# Mutations in a minibinder against a Corallococcus DUF4833 protein

The target is a DUF4833 domain-containing protein from Corallococcus: MSRSENRNQVHYALSLDEACRPVGTRPVHVYWRMLERGPSEVEELLGVEQPVYGLEDSQTVEATAEGWRVRVSLKAFPSRPIDITTARVDGKCQVQAWTKLGNSVSRLEHVFVKTSWPFTVDFVRLDGVGPDGQPVHELIRQ

The starting minibinder is: MRRIGRRLLRLLRRVALREARRGGRAVYFMLSDGSRYLVDLEEDAVYYASDDGVEAAEEEEDR

This is the structural model for those sequences.
């Protein structure tokens, strides 16, 4: 989300157990921060907001050699999965996000979704760091 | 050591406690501005997170 159009914020939260294993079948949740109301549940991500900021219902969790991997997709761009890797390193959870940018799997740093009224996603911009350490980005139009 | 605003700290802790009802012991956040945090519920600690690990966060003085 670019902050240009919204006074509220979207938070993505990944729940982890003591081994940094993702908890449950949908370990990543999205929350909408409401300025006027206190902490409420995941309510107030309106039905019209789901295509823009929501996650696909299906998430996968699998073990890896170093820890765990969660695969998620944004409803706005379901064909571009995002892998979230977790591991316990030095007693703490280390988490990284990955997606393909151009032709290479890259470390994902930021996702920006540009919309038009009433509820059209105009484009998604993904920003990250390529395998050579250089900044990369991809602009994806529907 | 990096500082974190009091309002954000309270929000992260509140959401993390809600997630704990689902069995989590730690919650990793990515906010809409790209910033990342780890809340460790067992230690009651908040960290700034990056791909290289975590860095302890210190509450800012109220101003």
């Amino acid at each position: 989300m670019s902050r240009s159009e919204n006074r509220n914020q979207v938070h993505y939260a990944l729940s982890l157990d003591e081994a940094c294993r993702p908890v449950g079948t949908r370990p990543v949740h999205v929350y909408w921060r409401m300025l006027e109301r206190g902490p409420s549940e995941v309510e107030e991500l309106l039905g019209v907001e789901q295509p823009v900021y929501g996650l696909e219902d299906s998430q996968t969790v699998e073990a890896t050699a170093e820890g765990w991997r969660v695969r998620v997709s944004l409803k706005a761009f379901p064909s571009r999965p995002i892998d979230i890797t977790t591991a316990r390193v030095d007693g703490k959870c280390q988490v990284q996000a990955w997606t393909k940018l151009g032709n290479s799997v890259s470390r994902l740093e930021h996702v920006f979704v540009k919309t038009s009224w009433p509820f059209t996603v105009d484009f998604v911009r993904l920003d990250g760091v390529g395998p050579d350490g250089q900044p990369v980005h991809e602009l994806i139009r529907q | 050591m990096r500082r974190i605003g009091r309002r954000l700290l309270r929000l992260l802790r509140r959401v993390a406690l809600r997630e704990a009802r689902r069995g989590g012991r730690a919650v990793y956040f990515m906010l809409s501005d790209g910033s990342r945090y780890l809340v460790d519920l067992e230690e009651d600690a908040v960290y700034y997170a990056s791909d290289d690990g975590v860095e302890a966060a210190e509450e800012e003085e109220d101003r």

All structures and binding outcomes described here are computed predictions, not measurements.

1. It seems that L31F, placed in the starting design, is favorable to predicted binding. Leu31, in the binder strand that pairs with the target, rests against target His11. Phenylalanine keeps that contact and also reaches target Gln9, probably because its ring covers more surface. Nearby, binder Phe29 gains contact with His11, and binder Asp33 hydrogen-bonds to Gln9. This mutant becomes the parent.

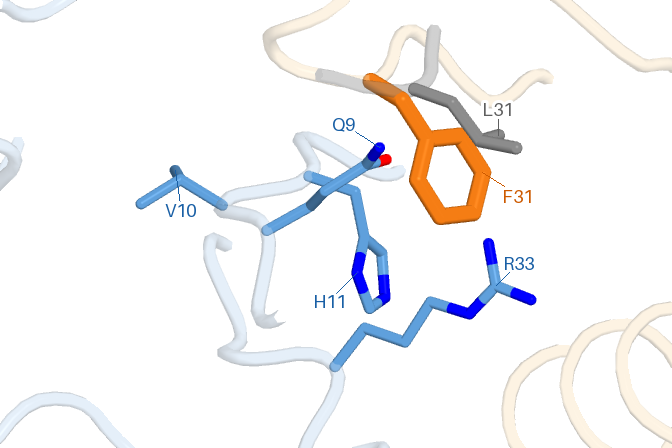
L31F beside target Gln9 and His11, with the old side chain gray, the new one orange and target residues blue. Only one of the repeated predictions is pictured each time, with dashes for its possible hydrogen bonds; the text counts only contacts that most of the models share.

2. What R18I does, basically, is sharply reduce predicted binding. Arg18, on the binder's helix, lies against target Tyr31, and the mutant has no reliable placement on the target. Short, branched isoleucine presumably cannot replace arginine's reach and charge.

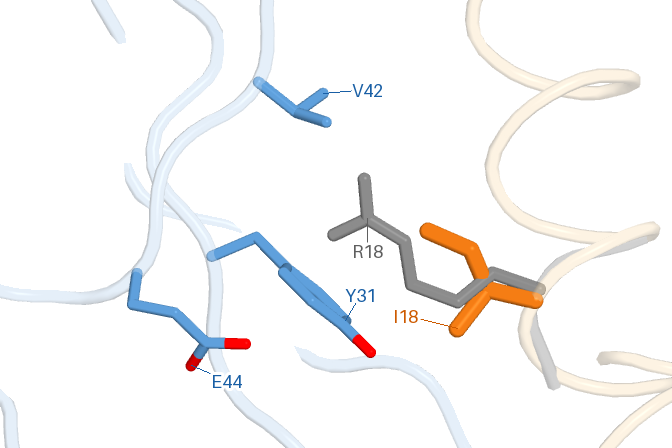
R18I, laid onto the parent's pose, near target Tyr31, Val42 and Glu44.

3. Assuming the binder acquires E43N, the complex is expected to be less stable. Glu43, in a binder loop, forms a salt bridge with target Lys92, whereas neutral asparagine finds no lasting partner. Losing the charge pair is the likely cost.

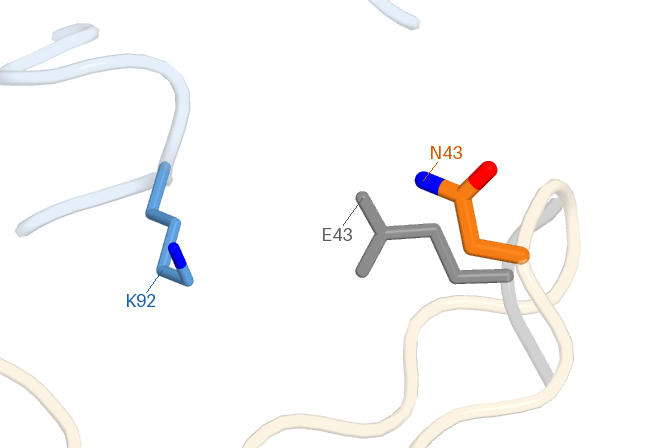
E43N beside target Lys92.

4. R22P, placed in the parent, seems highly unfavorable to modelled binding. Arg22, in the loop after the binder's helix, packs against and hydrogen-bonds to target His29. No convincing complex emerges with proline, which cannot make that bond and may also distort the loop leading into the pairing strand.

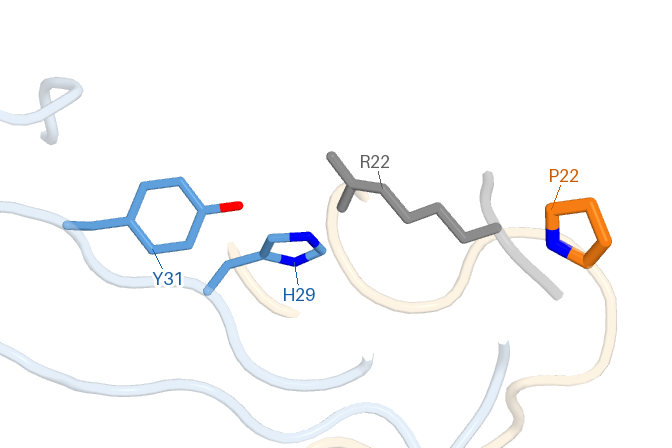
R22P, laid onto the parent's pose, near target His29 and Tyr31.

5. What L11W, A26K, F29I and G34L do together is greatly reduce predicted binding. In the parent, Leu11 meets target Arg33, Ser40 and Val42, Ala26 pairs with target Leu16, Phe29 covers target His11 and Ala13, and Gly34 grazes target Glu109 and His110. The mutant cannot be placed with confidence. Crowding or loss of the ring could be responsible, but no single mutation can be blamed.

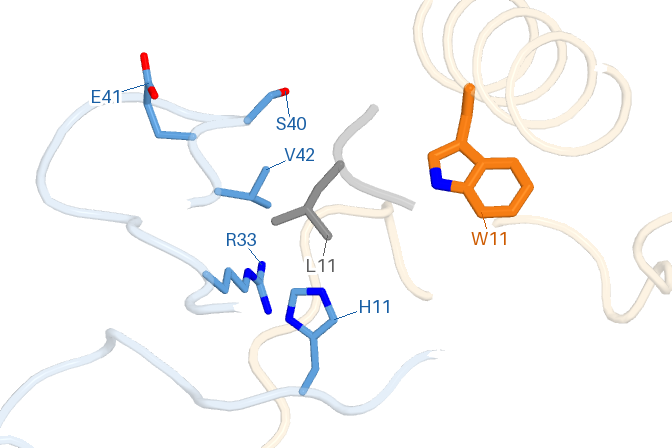
L11W, laid onto the parent's pose, near target Arg33, Ser40 and Val42.

6. If the binder acquires F29L, the complex is predicted to be much less stable. Leucine keeps this strand position's contact with target Ala13 but no longer reaches target His11. The binder's helix also loses contacts with target Tyr31, Pro39 and Val42, suggesting that the ring helps seat the helix too.

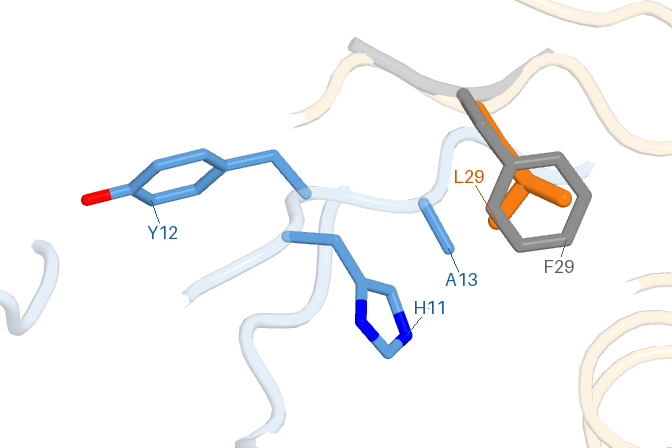
F29L beside target His11, Tyr12 and Ala13.

7. It seems that M30N is very unfavorable to predicted binding. Binder Met30 pairs with target Tyr12 through the backbone, which asparagine could in principle also do, yet the mutant finds no dependable binding mode. A short polar amide probably suits the hydrophobic surroundings poorly.

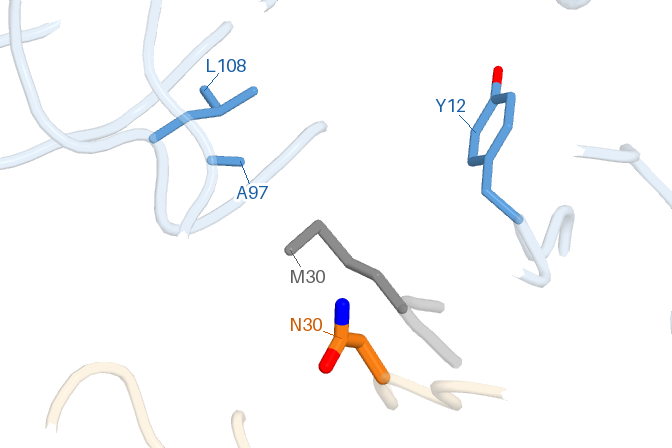
M30N, laid onto the parent's pose, near target Tyr12, Ala97 and Leu108.

8. Basically, V27A reduces modelled binding. Val27, in the pairing strand, sits against target Ala13, while alanine only brushes target Leu14. The loss of packing, and perhaps of valine's preference for strands, would account for this.

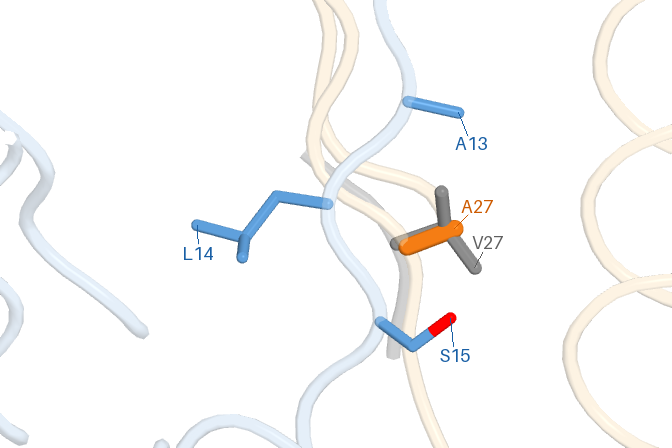
V27A beside target Ala13, Leu14 and Ser15.

9. Assuming the binder takes on E19L, V27L, D33S and D51W, the complex is expected to be far less stable. Binder Glu19 hydrogen-bonds to target Ser15, His29 and Tyr31, Val27 touches target Ala13, Asp33 bonds to target Gln9, and Asp51 forms a salt bridge with target Arg107. The mutant's position is uncertain. Stripping out so much polar chemistry is a plausible cause, though the individual effects cannot be separated.

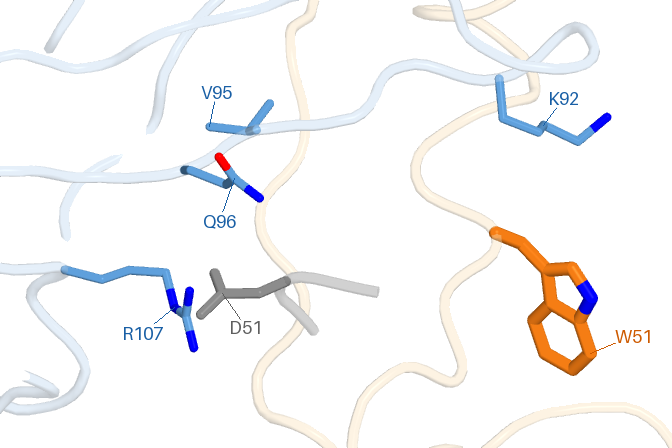
D51W, laid onto the parent's pose, near target Gln96 and Arg107.

10. Placed together in the parent, L8F, F29Q, M30S and F31T appear strongly unfavorable to predicted binding. Binder Leu8 only skims target Arg33, but the other three positions run along target Gln9, His11, Tyr12 and Ala13. No credible complex remains, probably because a hydrophobic stretch of the pairing strand has become smaller and polar.

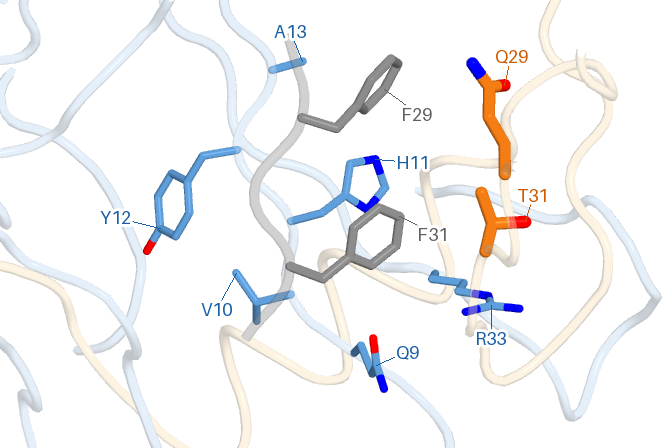
F31T and F29Q, laid onto the parent's pose, near target Gln9, His11 and Ala13.

11. What R18Q, G23M, V27I and F31Y do, as a group, is cut predicted binding severely. In the parent, Arg18 meets target Tyr31, Gly23 lies just within reach of target Val23, Val27 meets target Ala13, and Phe31 covers target Gln9 and His11. The mutant has no trustworthy pose, so contacts cannot show whether lost charge, added bulk or something else is responsible.

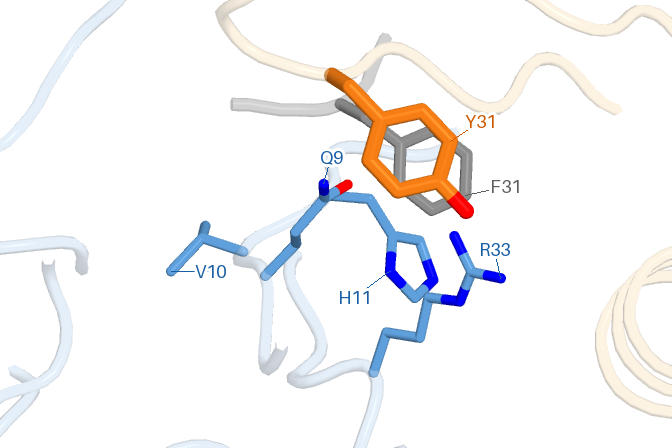
F31Y, laid onto the parent's pose, near target Gln9, His11 and Arg33.

12. Once the binder acquires M30F, the modelled complex is more stable. Phenylalanine keeps methionine's backbone bond to target Tyr12 and adds packing against target Ile84 and Val95. Taken with M30N, this suggests a site that favors a large hydrophobic side chain. The mutant, which also carries L31F, becomes the parent.

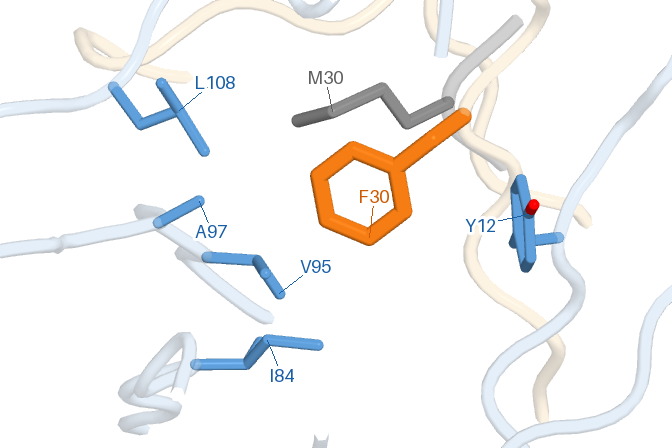
M30F beside target Tyr12, Ile84 and Val95.

13. It seems that S32F is about neutral for predicted binding. Ser32, in a binder loop, bonds to target Val10 through both backbone and side chain. Phenylalanine keeps the backbone bond and reaches target Tyr12, Tyr53 and Val113, but the hydroxyl is gone and the binder's helix loses contacts with target Arg33 and Ser40. Gains and losses may cancel, and Ser32 stays.

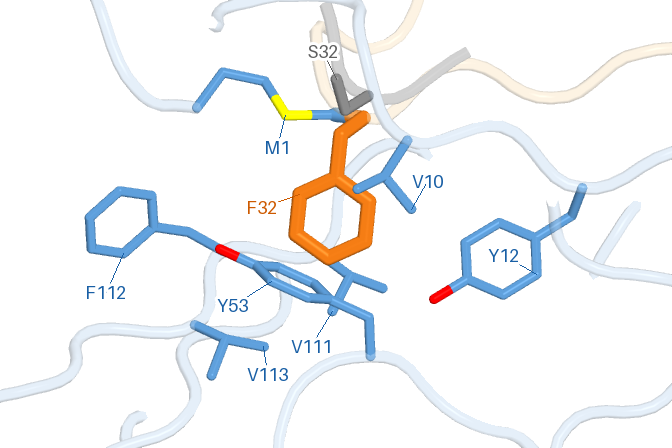
S32F beside target Val10, Tyr12, Tyr53 and Val113.

14. What R7S, L11F, G24V and V54F do jointly is boost predicted binding. On the helix, Ser7 gains a hydrogen bond to target Arg33, and Phe11 adds target His11, Trp32 and Glu41 to leucine's contacts. Val24 settles against target Ser15 and Val23, where glycine made little contact, and Phe54 extends from target Lys92 to Cys93 and Gln94. Binder Arg14 gains a salt bridge with target Glu41, Arg18 shifts from target Tyr31 to the Val42 backbone, and Arg22 releases target His29. Broader packing probably helps, although no one mutation can be credited. All four enter the parent.

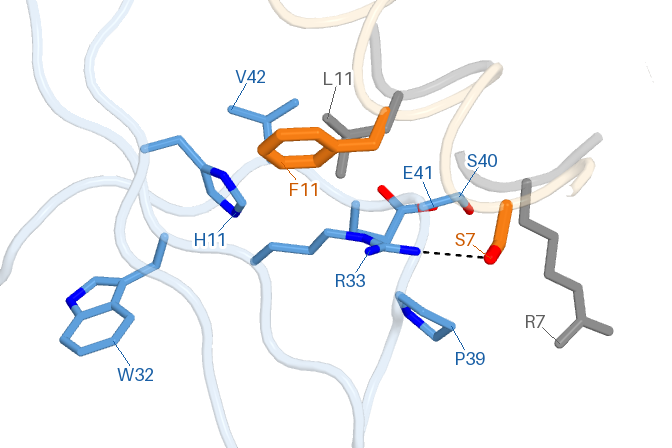
L11F and R7S beside target His11, Trp32, Arg33 and Pro39.

15. Assuming the binder acquires A26Y, the complex is predicted to be about as stable as before. Tyrosine keeps alanine's backbone bond to target Leu16, adds packing against target Leu16, Asp17, Glu18 and Cys93, and hydrogen-bonds to target Arg88. Repulsion may offset this, since binder Arg25 now lies near Arg88 and binder Glu42 near Glu18. The parent keeps Ala26.

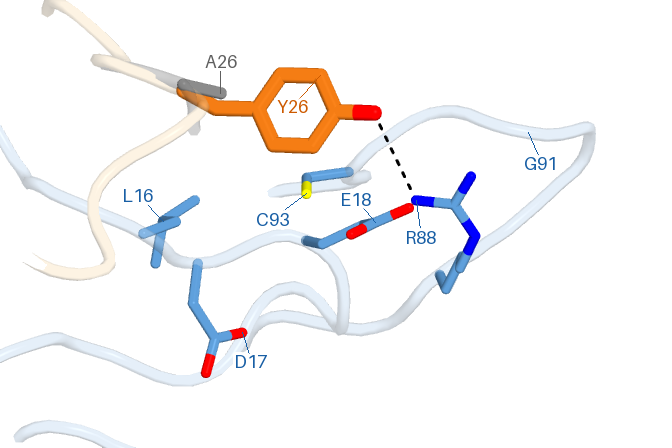
A26Y beside target Leu16, Glu18, Arg88 and Cys93.

16. It seems that F11N, V27I, Y28V and F30M, placed in the parent, are unfavorable to predicted binding. Ile27 and Val28 preserve their predecessors' strand contacts, and Met30 trades target Ala97 for Leu14. Asn11, however, retains only target Ser40 and Val42 from phenylalanine's broad footprint. Losing the aromatic rings is a likely explanation, though none is tested alone here. The parent is unchanged.

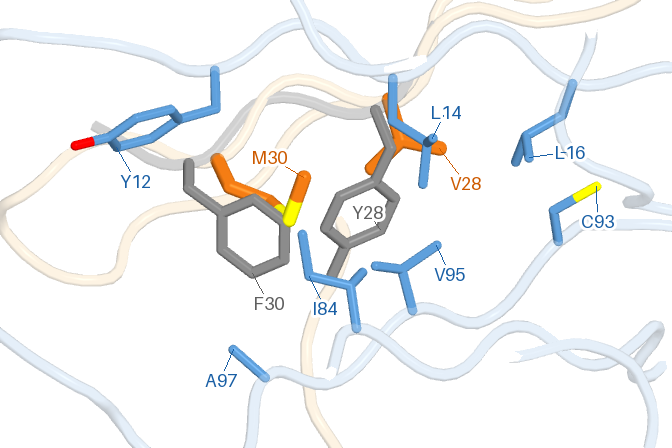
F30M and Y28V beside target Tyr12, Leu14, Ile84 and Val95.

The best-ranked design carries R7S, L11F, G24V, M30F, L31F and V54F, and is predicted to bind far better than the start: MRRIGRSLLRFLRRVALREARRGVRAVYFFFSDGSRYLVDLEEDAVYYASDDGFEAAEEEEDR

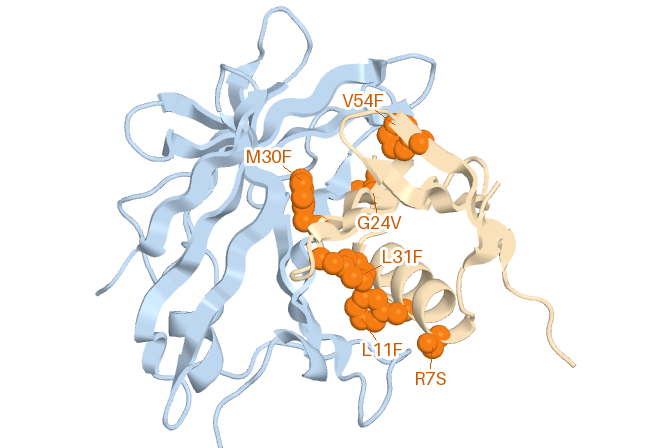
The final complex, with the target pale blue, the binder pale orange and side chains that differ from the start as orange spheres.

The predictions favor a binder whose residues 25 to 32 pair, backbone to backbone, with the target strand from Val10 to Leu16. That segment does best with phenylalanine at 29, 30 and 31, and with valine over alanine at 27. Phe30 reaches the target's hydrophobic Ile84, Val95 and Ala97, while Phe31 covers its Gln9 and His11. Binder Ser7, Phe11, Val24 and Phe54 are favored as a set.

Around this core, the predictions favor keeping binder Arg18, which finally pairs with target Glu44, and binder Glu43. Glu19 and Asp51 also make well-matched polar contacts, though they are only changed in a group. They disfavor small or polar replacements in the strand's hydrophobic stretch, and proline at 22. Aromatic rings at 26 or 32 add contacts without improving predicted binding.